# A nanobody against a bacterial peptidyl-prolyl cis-trans isomerase

The binder covers a mixed surface on this isomerase: a patch of aromatic side chains, bordered by loops bearing polar and charged groups. All structures and binding changes here are computed predictions, unconfirmed by measurement.

Target: MKILYRHLAPLFFASFSLAAQAEGGSTQTKVKLTTNHGDIVIALNADKAPETVKNFIQYVESGFYDGTIFHRVIENFMIQGGGFDESFKQKKTEAPIQNEADNGLSNKKGTVAMARTGDPHSATAQFFINTKDNDFLNYRGKTMQDWGYAVFGEVIEGMDVVDAIRKVKTTMRGGHQDVPADAVVIEKAIVFE

Starting nanobody: QWQLVESGGGLVQAGGSLRLSCTASGRDISLYTMGWYRQTAGNEREWVAYISHKGNANYADSVKGRFTISRDNAKNTVYLQMNSLKPEDTAVYYCAASLDSWYFKNDSKGLDSWGQGTPVTVSS

The predicted pose of the binder on its target:
């Protein structure tokens, strides 16, 4: 029996891995949000926000965002979601991540950034889509007030869906302001390339 | 650089009034929920009031009917009108800001910015 059989076995696995690498390595990673208002496709910037993108993908792939809502909508600012279910219960998250807002990306209209508390390094699952250029959210320095908000992607399809969502009627609910009166639901989130 | 600067504190007799101001510099407050906390020595900061970016006000039970929060976005300023003051209102009063009003009542660690505080003393 020839050693050639062993070389073919590694080549078969390498070819399969190479095909996967070639497809992954030649295309930018994307997430599709299927919402009850339509689809939003986000291109992720793993080069500029590697830990943020890794964290976001983990939440998407675990099904964490499925059935969550955009719970905070301000027409000329941003739409925010990914933390609450339709019953308005906050979902349990993993550990927070380091803030990557010093990555040179700006909070321009259509960009996607991590929501957080006043602690710069407190982002977990919640994210927002900028509906306006929000330069005041940009990194200015490594202080509590100046860290800014880490942009990690941008909407490449479905900005018309975002524009519809930002205009929905809002109300107060459970101590929260700016809550869509009719829930805006992320029905499914998937990673693709 | 964004700063919140409080003014208007001081000494007042019980039953009297004070008006606190908080002026922001470096950022426009129009998208922020603005509010007030107070702190006595040895205690955690206690929420007093907030006013949302849309002008919706909310108050702690201990100050309802006596205190009024308002905002003037053109002057980049928020106010706390304090009437019928009691000795238990004695505290250092802090202005605070957040892009999300939920944090004022529920988790002050989530607030984005704080002023340095202005002392208020209510004598009996």
């Amino acid at each position: 029996m020839k050693i050639l059989y062993r070389h073919l076995a590694p080549l078969f696995f390498a070819s399969f891995s190479l095909a996967a690498q070639a497809e992954g390595g030649s295309t930018q990673t994307k997430v599709k949000l299927t919402t009850n208002h339509g689809d939003i496709v986000i291109a992720l910037n793993a080069d500029k926000a590697p830990e943020t993108v890794k964290n976001f993908i983990q939440y998407v792939e675990s099904g964490f965002y499925d059935g969550t809502i955009f719970h905070r909508v301000i027409e000329n600012f941003m739409i925010q979601g990914g933390g609450f279910d339709e019953s308005f219960k906050q979902k349990k998250t993993e550990a927070p991540i380091q803030n990557e807002a010093d990555n040179g990306l700006s909070n321009k209209k259509g960009t996607v950034a991590m929501a957080r508390t006043g602690d710069p390094h407190s982002a977990t699952a919640q994210f927002f889509i900028n509906t306006k250029d929000n330069d005041f959210l940009n990194y200015r320095g490594k202080t509590m007030q100046d860290w800014g908000y880490a942009v990690f992607g941008e909407v490449i399809e479905g900005m018309d869906v975002v524009d519809a969502i930002r205009k929905v009627k809002t109300t107060m609910r459970g101590g929260h302001q700016d809550v869509p009166a009719d829930a805006v639901v992320i029905e499914k989130a998937i990673v693709f390339e | 650089q964004w700063q919140l600067v409080e003014s208007g504190g001081g000494l007042v007799q019980a039953g009297g009034s004070l008006r606190l101001s908080c002026t922001a510099s470096g950022r426009d407050i129009s998208l922020y929920t603005m509010g007030w906390y107070r702190q006595t020595a040895g205690n955690e900061r206690e929420w007093v009031a907030y006013i949302s970016h849309k002008g919706n006000a909310n108050y702690a039970d201990s100050v309802k009917g006596r205190f009024t929060i308002s905002r003037d976005n053109a002057k980049n300023t928020v106010y706390l009108q304090m009437n019928s003051l009691k000795p238990e209102d004695t505290a250092v009063y802090y202005c605070a800001a957040s892009l999300d009003s939920w944090y004022f009542k529920n988790d002050s660690k989530g607030l984005d910015s704080w002023g340095q505080g202005t002392p208020v003393t209510v004598s009996s």

Numbering is sequential along each chain, following no antibody scheme. Residues are the binder's unless assigned to the target. Each variant is built on, and compared with, the incumbent, the best design so far.

## CDR3 and its neighbouring loops

What does W102Y/D112I do in CDR3, where Trp102 packs against and hydrogen-bonds to target His176, and Asp112 grazes the surface?

Result: The pair is predicted to be neutral and is dropped. Tyr102 keeps the packing without the hydrogen bond, suggesting that bond is dispensable.

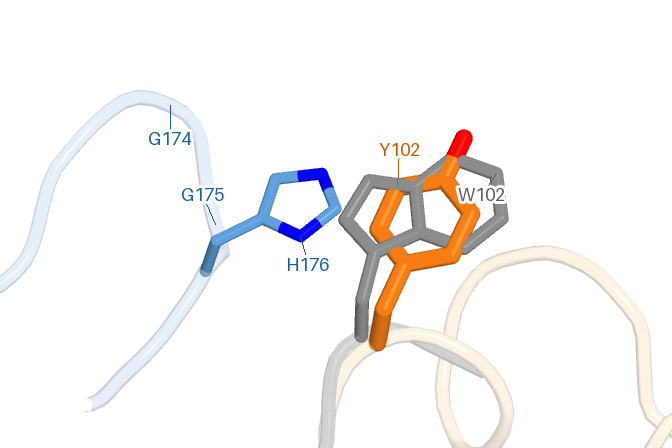
W102Y is shown beside target His176, with the old side chain gray, the new orange and target residues blue. These views use one predicted model apiece and draw its polar contacts as dashes; the description keeps to bonds found in a majority of the models.

What about W102Y/G110A, given that Gly110 shares a backbone hydrogen bond with target Gly118?

Result: Predicted affinity rises, making this the incumbent. Ala110 keeps the bond and adds packing against target Thr117. Its methyl plausibly fills a small gap, though G110A is not tested alone.

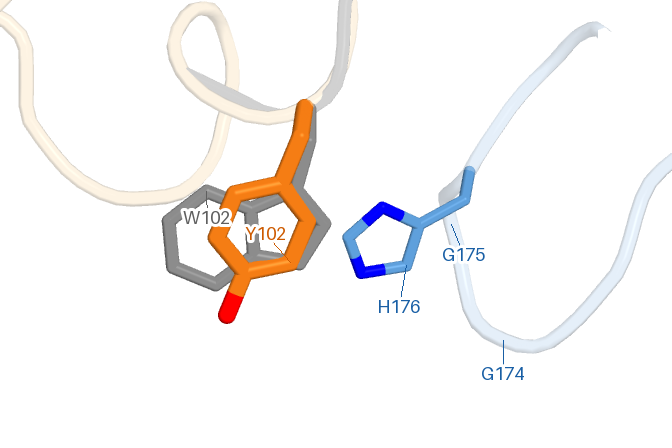
W102Y appears with target Gly174, Gly175 and His176.

CDR1's Tyr32 rests on target Phe136, while Asp112 makes little contact. How does Y32A/D112Q fare?

Result: It scores far below the incumbent. Gln112 hydrogen-bonds to target Tyr149, but Ala32 loses contact and Leu99 leaves target Phe77. Poorer coverage of the aromatic patch is the likely cost.

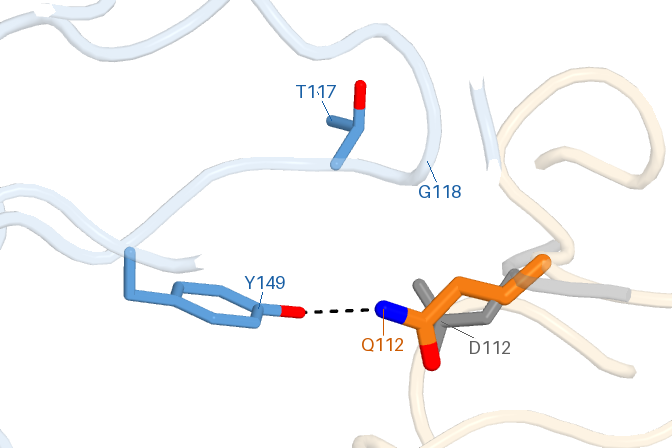
D112Q appears with target Thr117, Gly118 and Tyr149.

What follows S52D/D112N, which replaces CDR2's Ser52, lying against target Gln177, and the lightly engaged Asp112?

Result: The pair is predicted to be beneficial and is carried forward. Asn112 hydrogen-bonds to target Tyr149, and Arg27 gains a salt bridge to target Asp146. These may outweigh the weakened contacts of Asp52 and Asn56 with target Gln177.

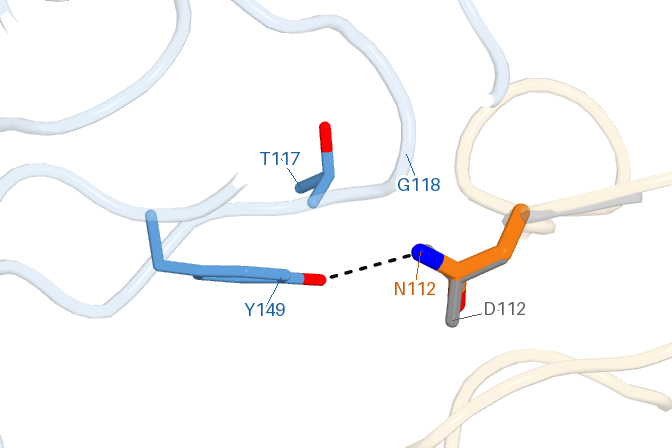
D112N appears with target Thr117, Gly118 and Tyr149.

## The aromatic patch and its rim

CDR3's Leu99 nestles against target Phe77, Phe136 and Tyr149, and Ser101 brushes target Gln177. What does L99V/S101T do?

Result: Predicted affinity falls sharply. Thr101 packs against target Gln177, but Val99, while keeping a backbone hydrogen bond to target Arg72, reaches only Phe77 of the three target rings. Valine is probably too short.

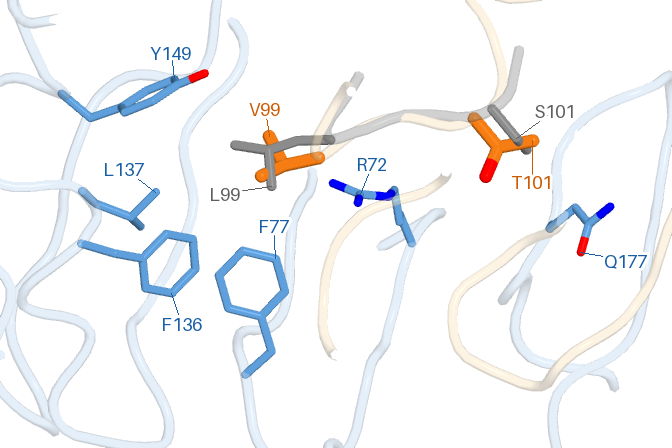
L99V/S101T appears with target Phe77, Phe136, Tyr149 and Gln177.

How does L31K/Y50R fare, when Leu31 covers target Phe77 and Phe136 and Tyr50 skims target Gln177?

Result: It scores far below the incumbent, and no reliable binding arrangement emerges. Burying lysine's charge against nonpolar rings could be costly, but there are no contacts to confirm this.

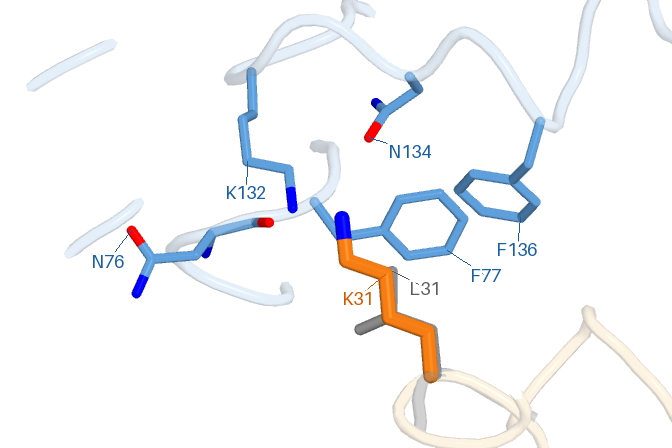
L31K is overlaid on the earlier design's pose, near target Phe77 and Phe136.

Arg27 touches target Phe136, bonds to target Gln145's backbone and pairs with target Asp146, close to the like-charged target Arg140. Tyr102 leans on target His176. What does R27S/Y102H change?

Result: Predicted affinity holds about level, and the incumbent stays. Ser27 makes little contact, while His102 keeps the packing and hydrogen-bonds to target His176. That bond and reduced repulsion may offset the losses.

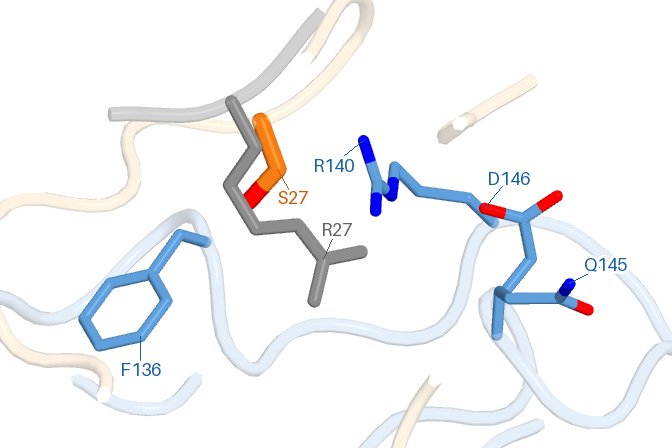
R27S appears with target Phe136, Arg140, Gln145 and Asp146.

What about Y32L/Y102W, replacing the tyrosines that meet target Phe136 and His176, respectively?

Result: The pair is predicted to be deleterious. Trp102 packs against target Gly175 and His176, but Leu32 finds no stable contact. Hydrophobicity alone seems insufficient at position 32, which may need a ring's reach.

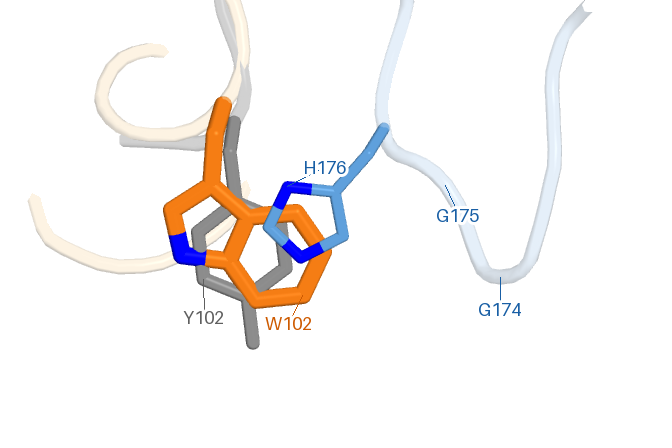
Y102W appears with target Gly174, Gly175 and His176.

## Around target Gln177 and Asp178

His53 packs against target Ile74 and Asp178, hydrogen-bonding to the latter, and Ala110 touches target Thr117. How does H53R/A110G fare?

Result: Predicted affinity falls. Arg53 forms a salt bridge with target Asp178 but stops packing against it, and Gly110 loses target Thr117. The charge pair apparently cannot repay the looser fit.

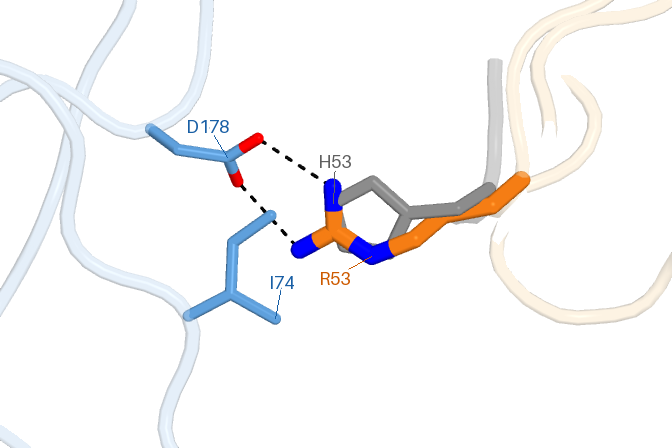
H53R appears with target Ile74 and Asp178.

What follows D52Y/L99V, with Asp52 scarcely reaching target Gln177 and Leu99 spanning the aromatic patch?

Result: The variant scores far below the incumbent. Tyr52 engages target Gln177 and Asp178, while His53 loses the latter. Val99 again misses target Phe136 and Tyr149, a likely contributor.

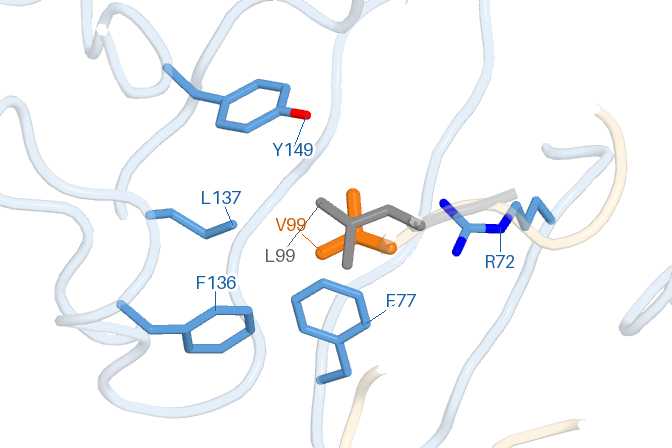
L99V appears with target Arg72, Phe77, Phe136 and Tyr149.

Asn56 now has no lasting contact, and Leu111 only grazes target Gly118. What does N56R/L111I do?

Result: It scores above the incumbent and replaces it. Arg56 lies against target Gln177 and takes over Lys54's salt bridge to target Asp178. Ile111 makes no stable contact, but Asn112 shifts from target Tyr149 to target Gly118's backbone. Either rearrangement could explain the gain.

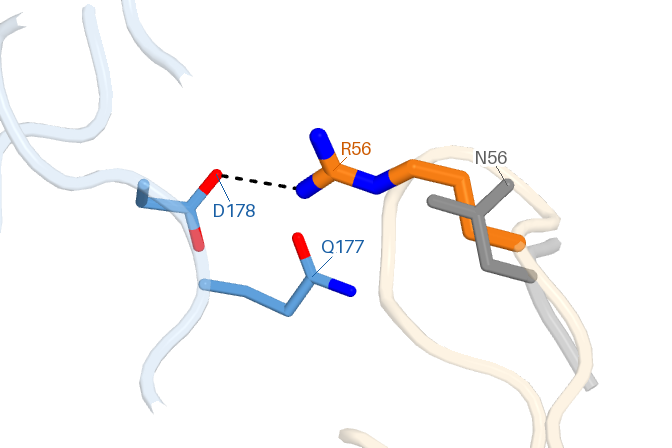
N56R appears with target Gln177 and Asp178.

What happens with R56S/L99G, replacing that salt-bridging arginine and the leucine on the aromatic patch?

Result: Predicted affinity falls steeply, and the binder cannot be placed with confidence. Stripping both side chains probably removes two anchors, and glycine may also loosen CDR3.

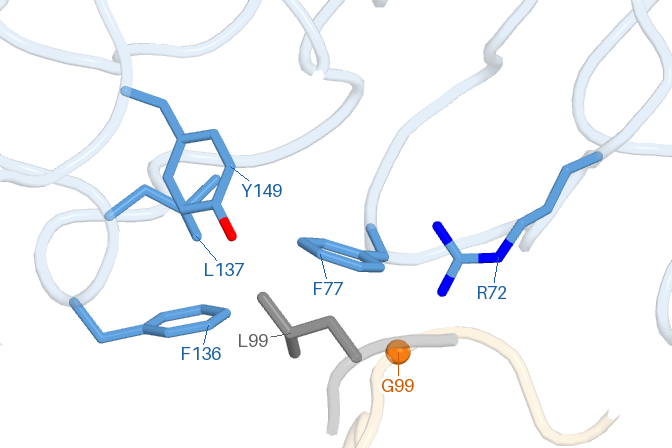
L99G appears with target Arg72, Phe77, Phe136 and Tyr149.

Ser101 brushes target Gln177, and Tyr102 now covers target Gly175 and His176. How does S101T/Y102F fare?

Result: It is predicted to be deleterious. Thr101 packs against target Gln177, while Phe102 retains only target His176. The missing hydroxyl or threonine's extra bulk may be responsible.

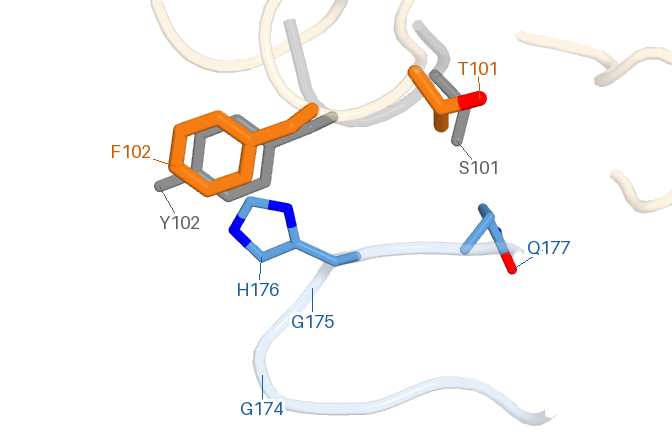
S101T/Y102F appears with target Gly175, His176 and Gln177.

What about D52L/S101A, at two residues that hardly touch target Gln177?

Result: Predicted affinity falls sharply. Ala101 stays marginal, while Leu52 settles against target Gln177. Arg56 moves to target Met172 and loses its salt bridge, suggesting that leucine crowds out a more useful neighbour.

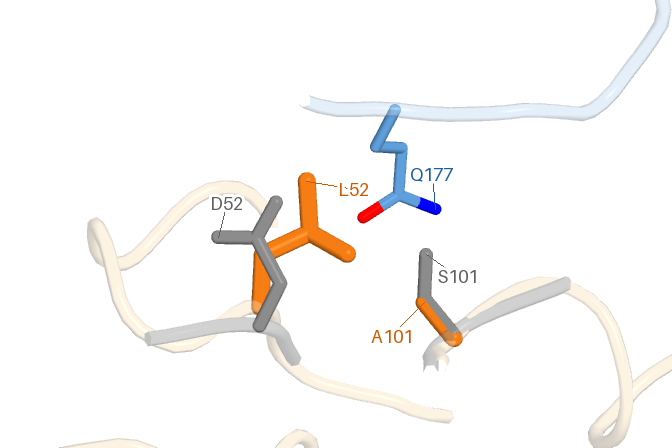
D52L/S101A appears with target Gln177.

## The CDR1 and CDR3 faces

What does L31P/Y102P do, with Leu31 on target Phe77 and Phe136, and Tyr102 on target Gly175 and His176?

Result: It scores far below the incumbent and yields no dependable complex. Proline restricts the backbone, so it may distort the loops as well as remove packing surface.

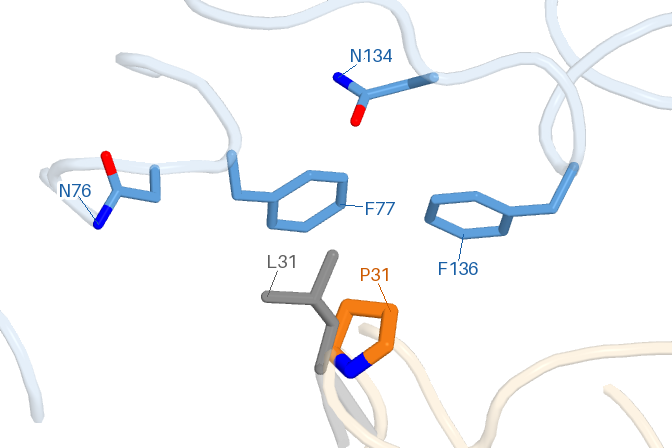
L31P appears with target Asn76, Phe77, Asn134 and Phe136.

Lys54 now just skims target Thr170, and Tyr103 rests on target Thr117. What follows K54T/Y103S?

Result: Predicted affinity falls. Neither new residue holds a contact, and Asn112 trades its bonds to the backbone of target Gly118 and Met144 for one to target Tyr149. Lost ring packing is a plausible cause.

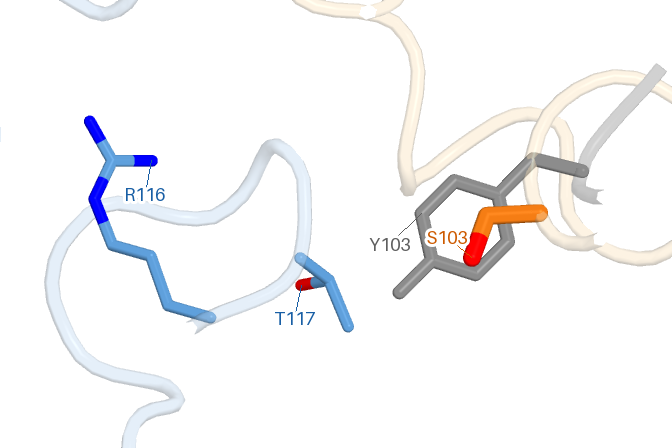
Y103S appears with target Arg116 and Thr117.

How does R27M/S101T fare, when Arg27 bonds to target Gln145's backbone near target Arg140, and Ser101 grazes target Gln177?

Result: The pair is predicted to be deleterious. Met27 has no stable partner, Asn112 also loses its bond to target Gln145, and Thr101 packs against target Gln177. Since R27S was tolerated in another pair and every S101T variant scores lower, threonine may share the blame.

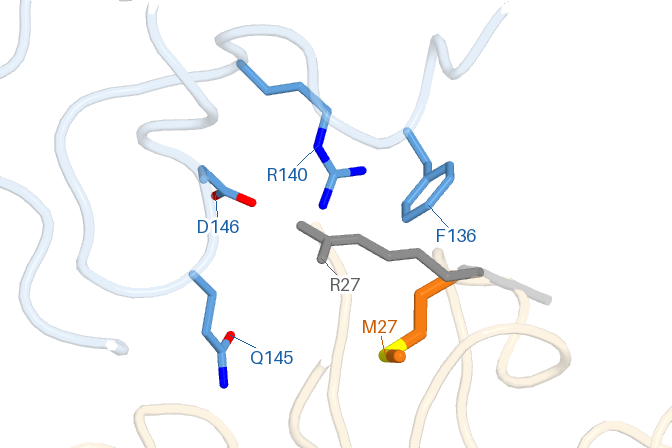
R27M appears with target Phe136, Arg140, Gln145 and Asp146.

## The whole interface

The best design carries S52D/N56R/W102Y/G110A/L111I/D112N. It scores far above the start, with a confidently predicted interface.

Final nanobody: QWQLVESGGGLVQAGGSLRLSCTASGRDISLYTMGWYRQTAGNEREWVAYIDHKGRANYADSVKGRFTISRDNAKNTVYLQMNSLKPEDTAVYYCAASLDSYYFKNDSKAINSWGQGTPVTVSS

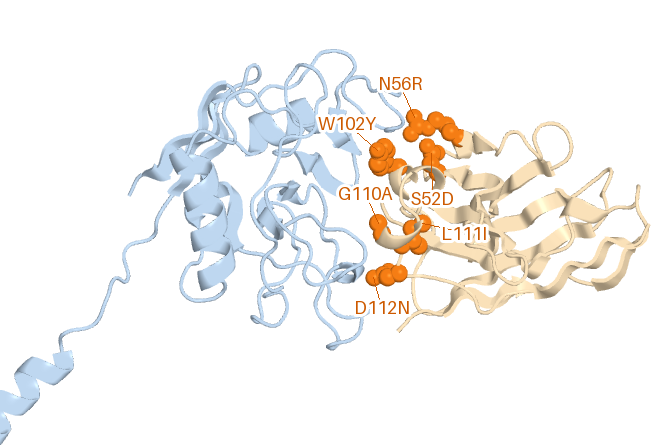
The final complex shows the target in pale blue, the binder in pale orange and side chains changed from the start as orange spheres.

Because swaps come in pairs, lessons about single positions are inferences. The predictions favor a hydrophobic core of Leu31, Tyr32 and Leu99 over the target's Phe77, Phe136 and Tyr149, with side chains long enough to reach the rings.

Around that core, they favor His53 and a long, positive Arg56 at target Asp178, with the unvaried Asp100 pairing with target Arg72. Position 102 suits an aromatic ring against target His176, with tyrosine retained. Tyr103 and a small Ala110 cover target Thr117, while a neutral, polar Asn112 bonds to nearby target backbone.

The predictions argue against shortening the core side chains, putting charge or proline on the aromatic patch, and adding bulk at positions 52 or 101, where a new contact can come with losses elsewhere.